# Minibinder replacements against a barstar domain protein from Fimbriiglobus ruber

Target sequence: MTYLDADGQVQERFDWEMLRSGPVTLFRKPAVLAESVTWLERHDYTVAQADCENCRSEEEVLWAIGGALAFYRWPCPGLDGFNDDCRYIKVPTKGGFAVVLHRFDAVAVAFPEFARHVLDILARESWYNLLFGRRLICMVRSEDLWIQFGPVGGCEPRWNWREWSNADRV

Starting binder: SESEKLAIDFKYYDRLAQALGYPDELIYKSMDILRKLFKVLADEYDNTDDKEKKEFLSVRMSRIEKILEALDRQLEENAARNN

The target is a barstar (barnase inhibitor) domain-containing protein from *Fimbriiglobus ruber*, possibly a single domain of it. Its site centres on a helical patch of Trp127, Tyr128, Leu130, Leu131 and Phe132, alongside Trp16, Leu19 and Arg20 and bordered by Arg13, Arg87, Arg124 and Glu125. The 83-residue binder meets this surface mainly with helices 1 and 3.

All structures and binding outcomes here are computer predictions, not measurements. Each variant is built on the running best and compared with it.

## Leu16Lys

Binder Leu16, in helix 1, has no steady contact with the target. The predicted binding outcome for Leu16Lys, against the starting design, is a gain, and the variant becomes the running best.

Lys16 makes no steady contact either, but binder Glu52 and Glu55 now rest against target Trp16. Any benefit is presumably indirect.

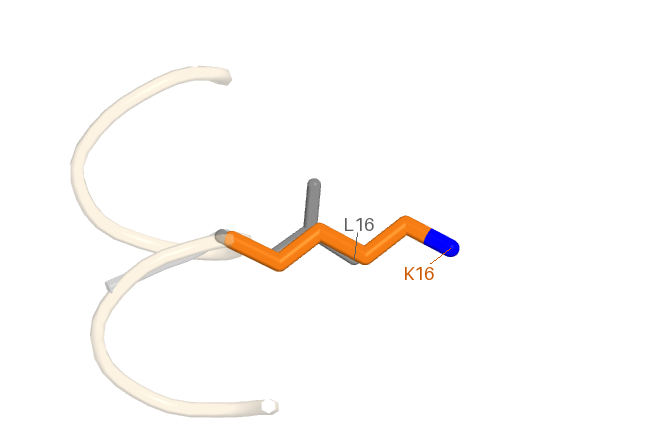
Leu16Lys, with no target residue near enough to draw; in the close-ups the old side chain is gray, the new one orange and target residues blue. Only one of the repeated predictions is pictured each time, with dashes for its possible hydrogen bonds; the description keeps to bonds found in a majority of the models.

## Lys11His

Binder Lys11, in helix 1, lies against target Tyr128 and Phe132. With Lys11His, the binder is expected to bind less avidly, so lysine stays.

His11 touches target Arg87 and Tyr128 but leaves Phe132. Helix 3 loses contacts with target Trp16, Gly22 and Cys155, while gaining one with Leu131. Lysine's long, flexible stem may span the two aromatic rings better than histidine can.

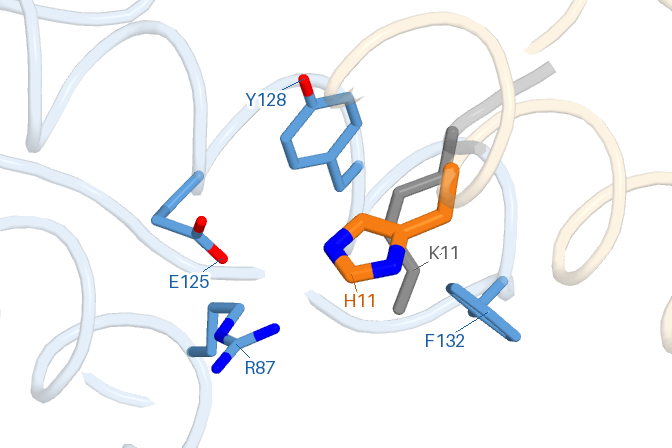
Lys11His with target Arg87, Glu125, Tyr128 and Phe132.

## Glu52Lys

Binder Glu52, in helix 3, rests on target Trp16 and, in the starting design, pairs with target Arg13. For the Glu52Lys variant, the predicted strength of binding shrinks sharply, and it is dropped.

No reliable bound arrangement emerges, so new contacts cannot be assigned. A positive charge near target Arg13 is a plausible cause.

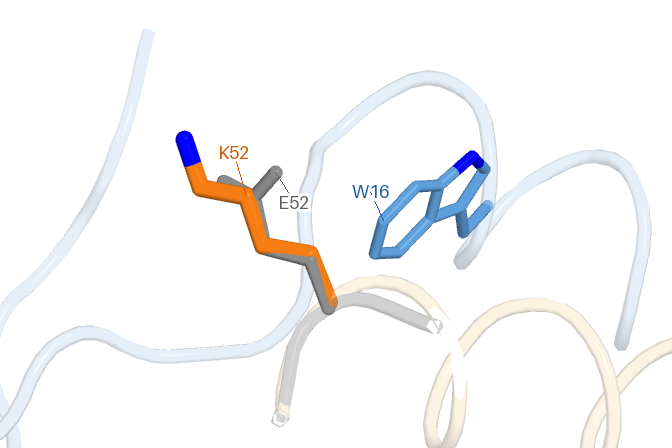
Glu52Lys laid onto the earlier design's pose, with target Trp16.

## Glu4Asp

Binder Glu4, early in helix 1, only grazes target Phe132. Glu4Asp greatly weakens predicted affinity for the target and is not kept.

Asp4 grazes the same ring, so the contacts do not explain the loss. Aspartate is shorter and less favorable in helices, which might contribute.

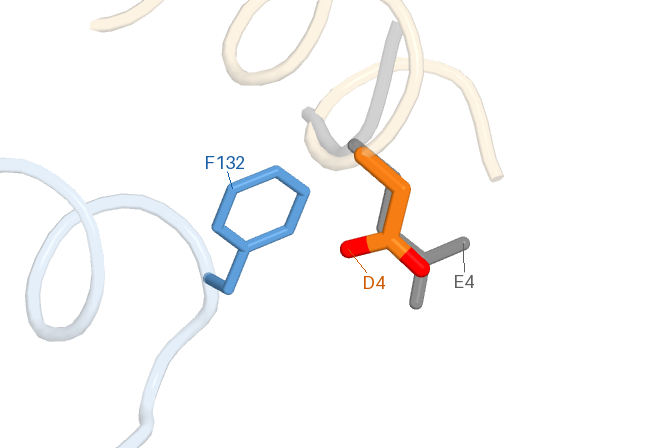
Glu4Asp with target Phe132.

## Glu4Arg

The same binder Glu4, at the edge of target Phe132, now becomes arginine. Judged against the running best, this variant's modelled hold is looser, and glutamate stays.

Arg4 lies against Phe132 but brings its charge near target Arg134, and binder Arg63 loses target Gly22. Repulsion may matter here, though the aspartate result shows that negative charge alone is not enough.

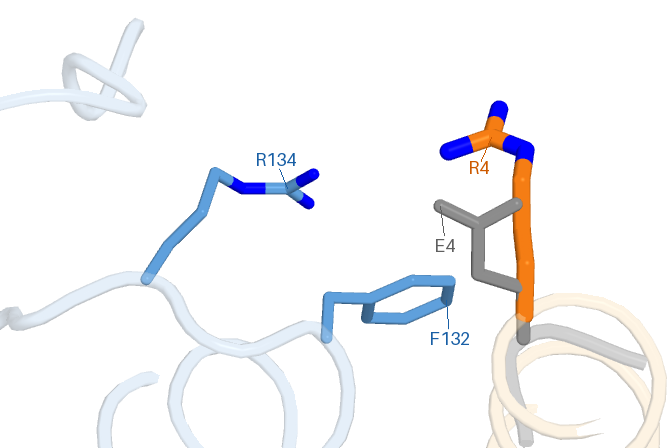
Glu4Arg with target Phe132 and Arg134.

## Ala7Val

Binder Ala7, in helix 1, sits against target Leu131 and Phe132. The computed outcome for Ala7Val is a gain in binding, and it is carried forward.

Val7 keeps both partners, while binder Glu4 settles onto target Phe132 and binder Val59 onto target Leu130. The two extra methyl groups probably fill this hydrophobic spot more completely.

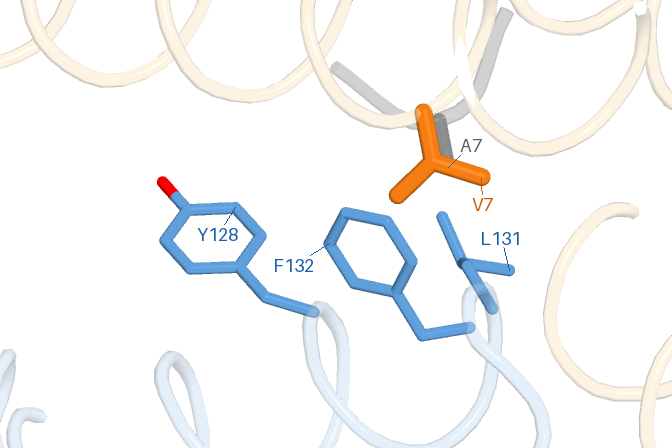
Ala7Val with target Tyr128, Leu131 and Phe132.

## Leu37Met

Binder Leu37 reaches from helix 2 to target Leu131. With Leu37Met, the binder is predicted to bind less avidly, so leucine remains.

Met37 still meets Leu131. Binder Glu52 picks up target Tyr3, but binder Val59 loses target Leu130. Branched leucine may brace the interface better than flexible methionine.

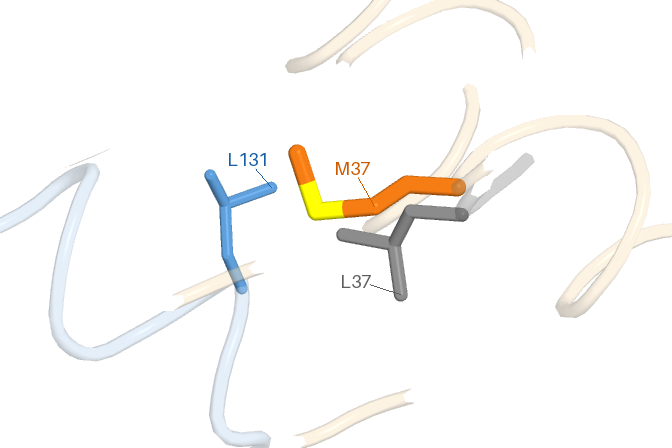
Leu37Met with target Leu131.

## Phe10Leu/Arg63Met/Lys66Gln

Binder Phe10, in helix 1, contacts target Tyr128 and Leu131. In helix 3, Arg63 lies on target Gly22 and Leu130 and hydrogen-bonds to the Leu19 backbone, while Lys66 just brushes target Arg20. For this variant, the predicted strength of binding grows, and all three replacements enter the running best.

Leu10 contacts target Trp127, Met63 nestles among target Gly22, Pro23, Trp127 and Leu130, and Gln66 hydrogen-bonds to the target Arg20 backbone. Binder Asp14 also reaches Trp127, and binder Glu52 gains packing and a hydrogen bond with target Tyr3. Better burial of Trp127 and less positive charge near Arg20 could both help, but no single replacement can be credited.

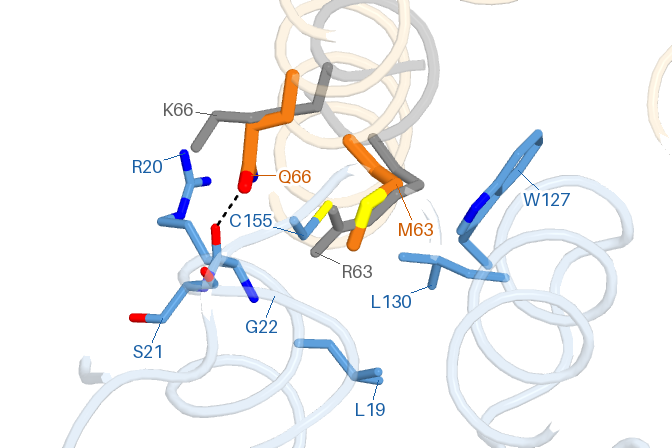
Arg63Met and Lys66Gln with target Leu19, Arg20, Ser21, Gly22, Trp127, Leu130 and Cys155.

## Glu55Gly

Binder Glu55, in helix 3, lies across target Met1, Tyr3 and Trp16. Glu55Gly leaves predicted affinity about as it is and is not adopted.

Gly55 only skims target Thr2, Trp16 and Arg20, and binder Glu52 loses its links to target Tyr3 and Arg13. These rim contacts seem individually dispensable.

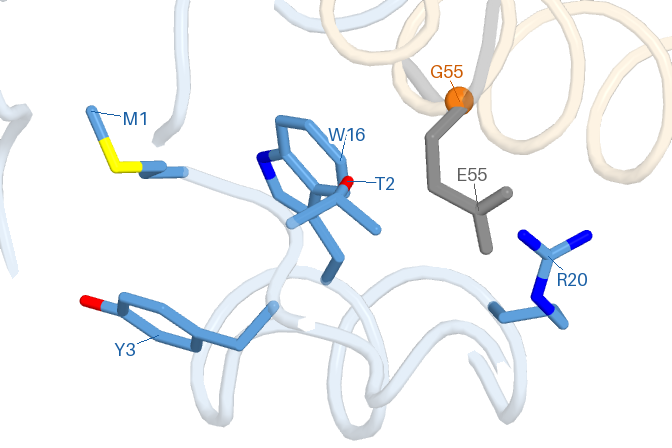
Glu55Gly with target Met1, Thr2, Tyr3, Trp16 and Arg20.

## Lys11Leu/Lys51Arg/Met63Lys

Binder Lys11 covers target Tyr128 and Phe132, Lys51 in helix 3 touches target Asp5, and Met63 sits among target Gly22, Pro23, Trp127 and Leu130. Against the running best, this variant's modelled hold is far looser, and none of the three is kept.

The binder shifts on the target. Leu11 only grazes target Arg28, Arg51 has no steady partner, and Lys63 hydrogen-bonds to the target Ile147 backbone. Contacts with target Phe132, Trp127 and Tyr3 are lost elsewhere. A charge in methionine's nonpolar niche is one possible cause, but the three effects cannot be separated.

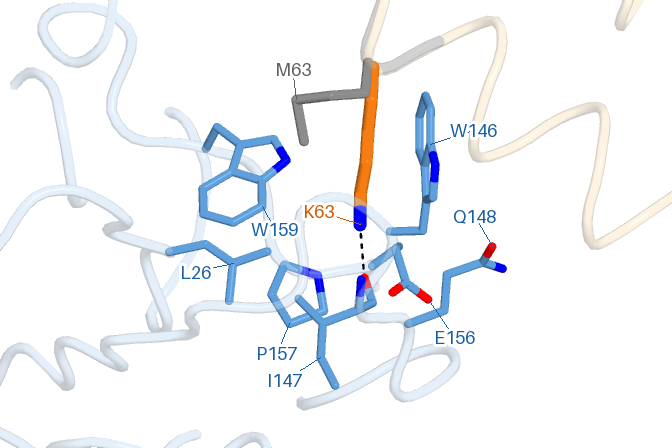
Met63Lys, with the old binder laid onto the new pose, near target Leu26, Trp146, Ile147, Gln148, Glu156, Pro157 and Trp159.

## Lys51Asn

Binder Lys51 touches target Asp5 at the rim of the site. The predicted binding outcome for Lys51Asn is a wash, so the running best stands.

Asn51 instead hydrogen-bonds to the target Leu4 backbone. One peripheral contact apparently substitutes for another.

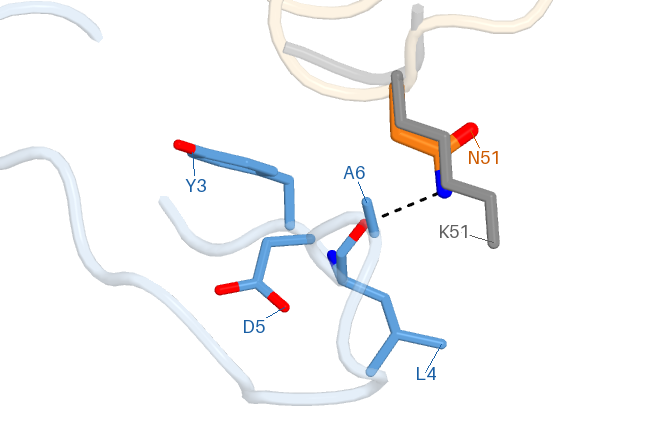
Lys51Asn with target Tyr3, Leu4, Asp5 and Ala6.

## Ile67Lys

Binder Ile67, in helix 3, rests on target Trp127. With Ile67Lys, the binder is expected to bind less avidly, and isoleucine is retained.

Lys67 still touches Trp127. Binder Leu10 and Leu34 gain contacts, but binder Leu37, Val59 and Met63 lose target Leu131, Leu130 and Pro23, respectively. A charged side chain probably unsettles this hydrophobic cluster.

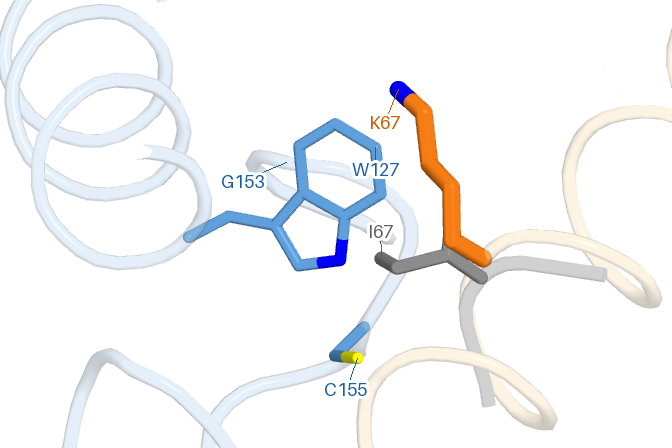
Ile67Lys with target Trp127, Gly153 and Cys155.

## Phe56Met

Binder Phe56, in helix 3, sits among target Trp16, Leu130, Gly133 and Arg135. For the Phe56Met variant, computed binding strength shrinks markedly, so phenylalanine stays.

Met56 has the same neighbors, and binder Gln18 gains a hydrogen bond to target Arg124, but helix 3 loses links to target Met1, Tyr3 and Pro23. The pocket likely needs a flat, rigid ring, which can engage tryptophan and arginine in ways methionine does not match.

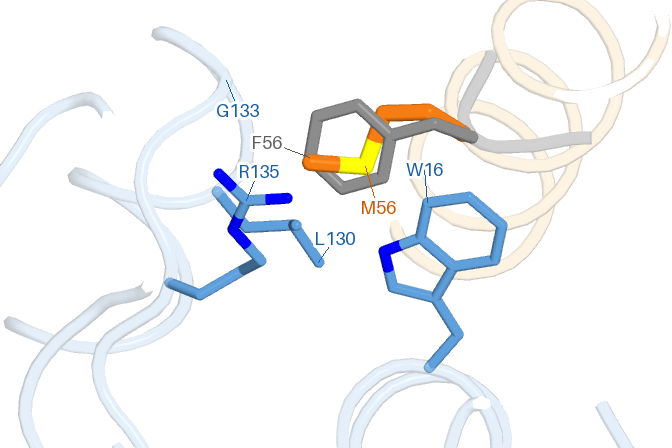
Phe56Met with target Trp16, Leu130, Gly133 and Arg135.

## Val59Ile

Binder Val59, in helix 3, contacts target Met1, Trp16, Leu19, Arg20 and Leu130. Val59Ile leaves expected affinity essentially unchanged and is not carried forward.

Ile59 keeps all but Met1, and binder Lys11 slips off target Phe132. The pocket seems to accept either branched side chain.

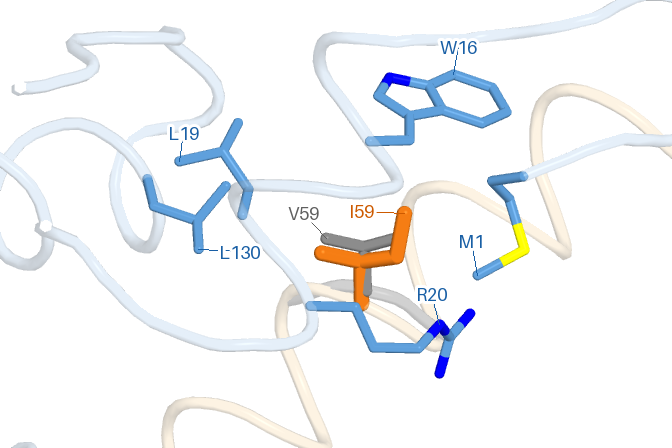
Val59Ile with target Met1, Trp16, Leu19, Arg20 and Leu130.

## Arg60Gln

Binder Arg60, in helix 3, hydrogen-bonds to the backbone of target Leu130 and Leu131 and lies against Leu130 and Gly133. The Arg60Gln variant's modelled hold is neither firmer nor looser than the running best's, and arginine remains.

Gln60 keeps only the hydrogen bond and packing with Leu130. A neutral donor appears sufficient here.

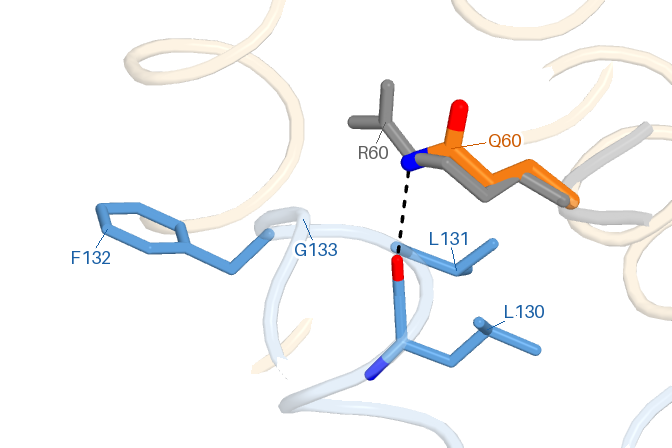
Arg60Gln with target Leu130, Leu131, Phe132 and Gly133.

## Ser62Asp

Binder Ser62, in helix 3, makes glancing contact with target Arg20. The predicted binding outcome for Ser62Asp is a wash, and it is not adopted.

Asp62 lies against Arg20 and forms a salt bridge with it, while binder Val59 loses target Met1. The ion pair may gain little over the interactions both charges already have with water.

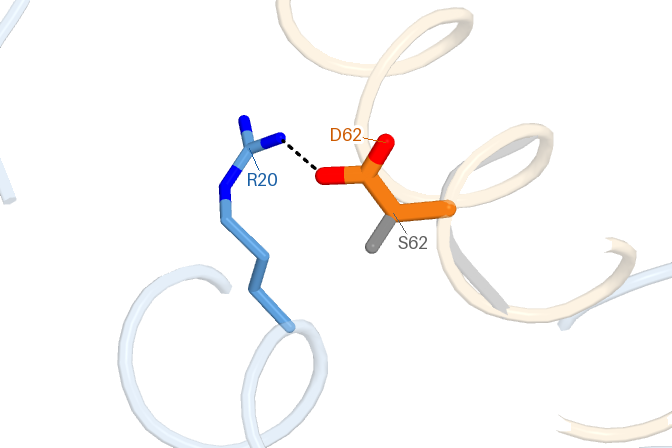
Ser62Asp with target Arg20.

## The overall best design

The best design carries Ala7Val/Phe10Leu/Leu16Lys/Arg63Met/Lys66Gln. It is predicted to bind far better than the start, with a confidently modelled interface.

Final binder: SESEKLVIDLKYYDRKAQALGYPDELIYKSMDILRKLFKVLADEYDNTDDKEKKEFLSVRMSMIEQILEALDRQLEENAARNN

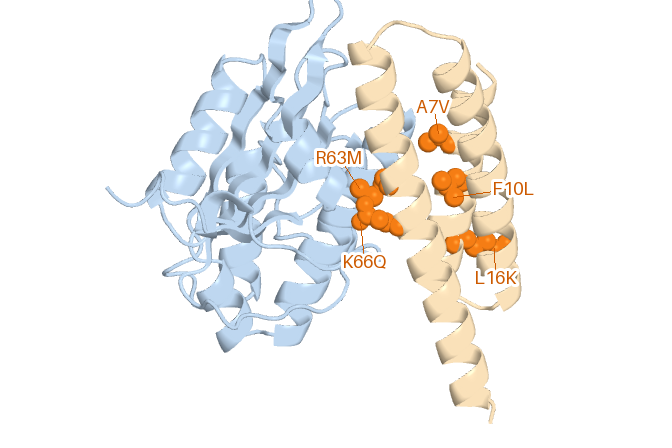
The whole final complex, with the target pale blue, the binder pale orange and side chains that differ from the start as orange spheres.

## What this target wants from a binder

The predictions favor close nonpolar packing from target Trp127 to Phe132 and around Trp16. On the binder, that means an aromatic ring at 56, valine over alanine at 7, leucine at 37, isoleucine at 67, and valine or isoleucine at 59. Leu10, Met63 and Gln66 are favored as a set.

Among charged binder residues, the predictions favor Glu4, Lys11 and Glu52, plus Lys16 away from the interface. Positions 51, 55, 60 and 62 tolerate the replacements tried, and an added salt bridge at 62 brings no clear predicted benefit.

The changes to avoid are positive charge at binder positions 4, 52 and 67, aspartate at 4, histidine at 11, methionine at 37 or 56, and the Lys11Leu/Lys51Arg/Met63Lys combination.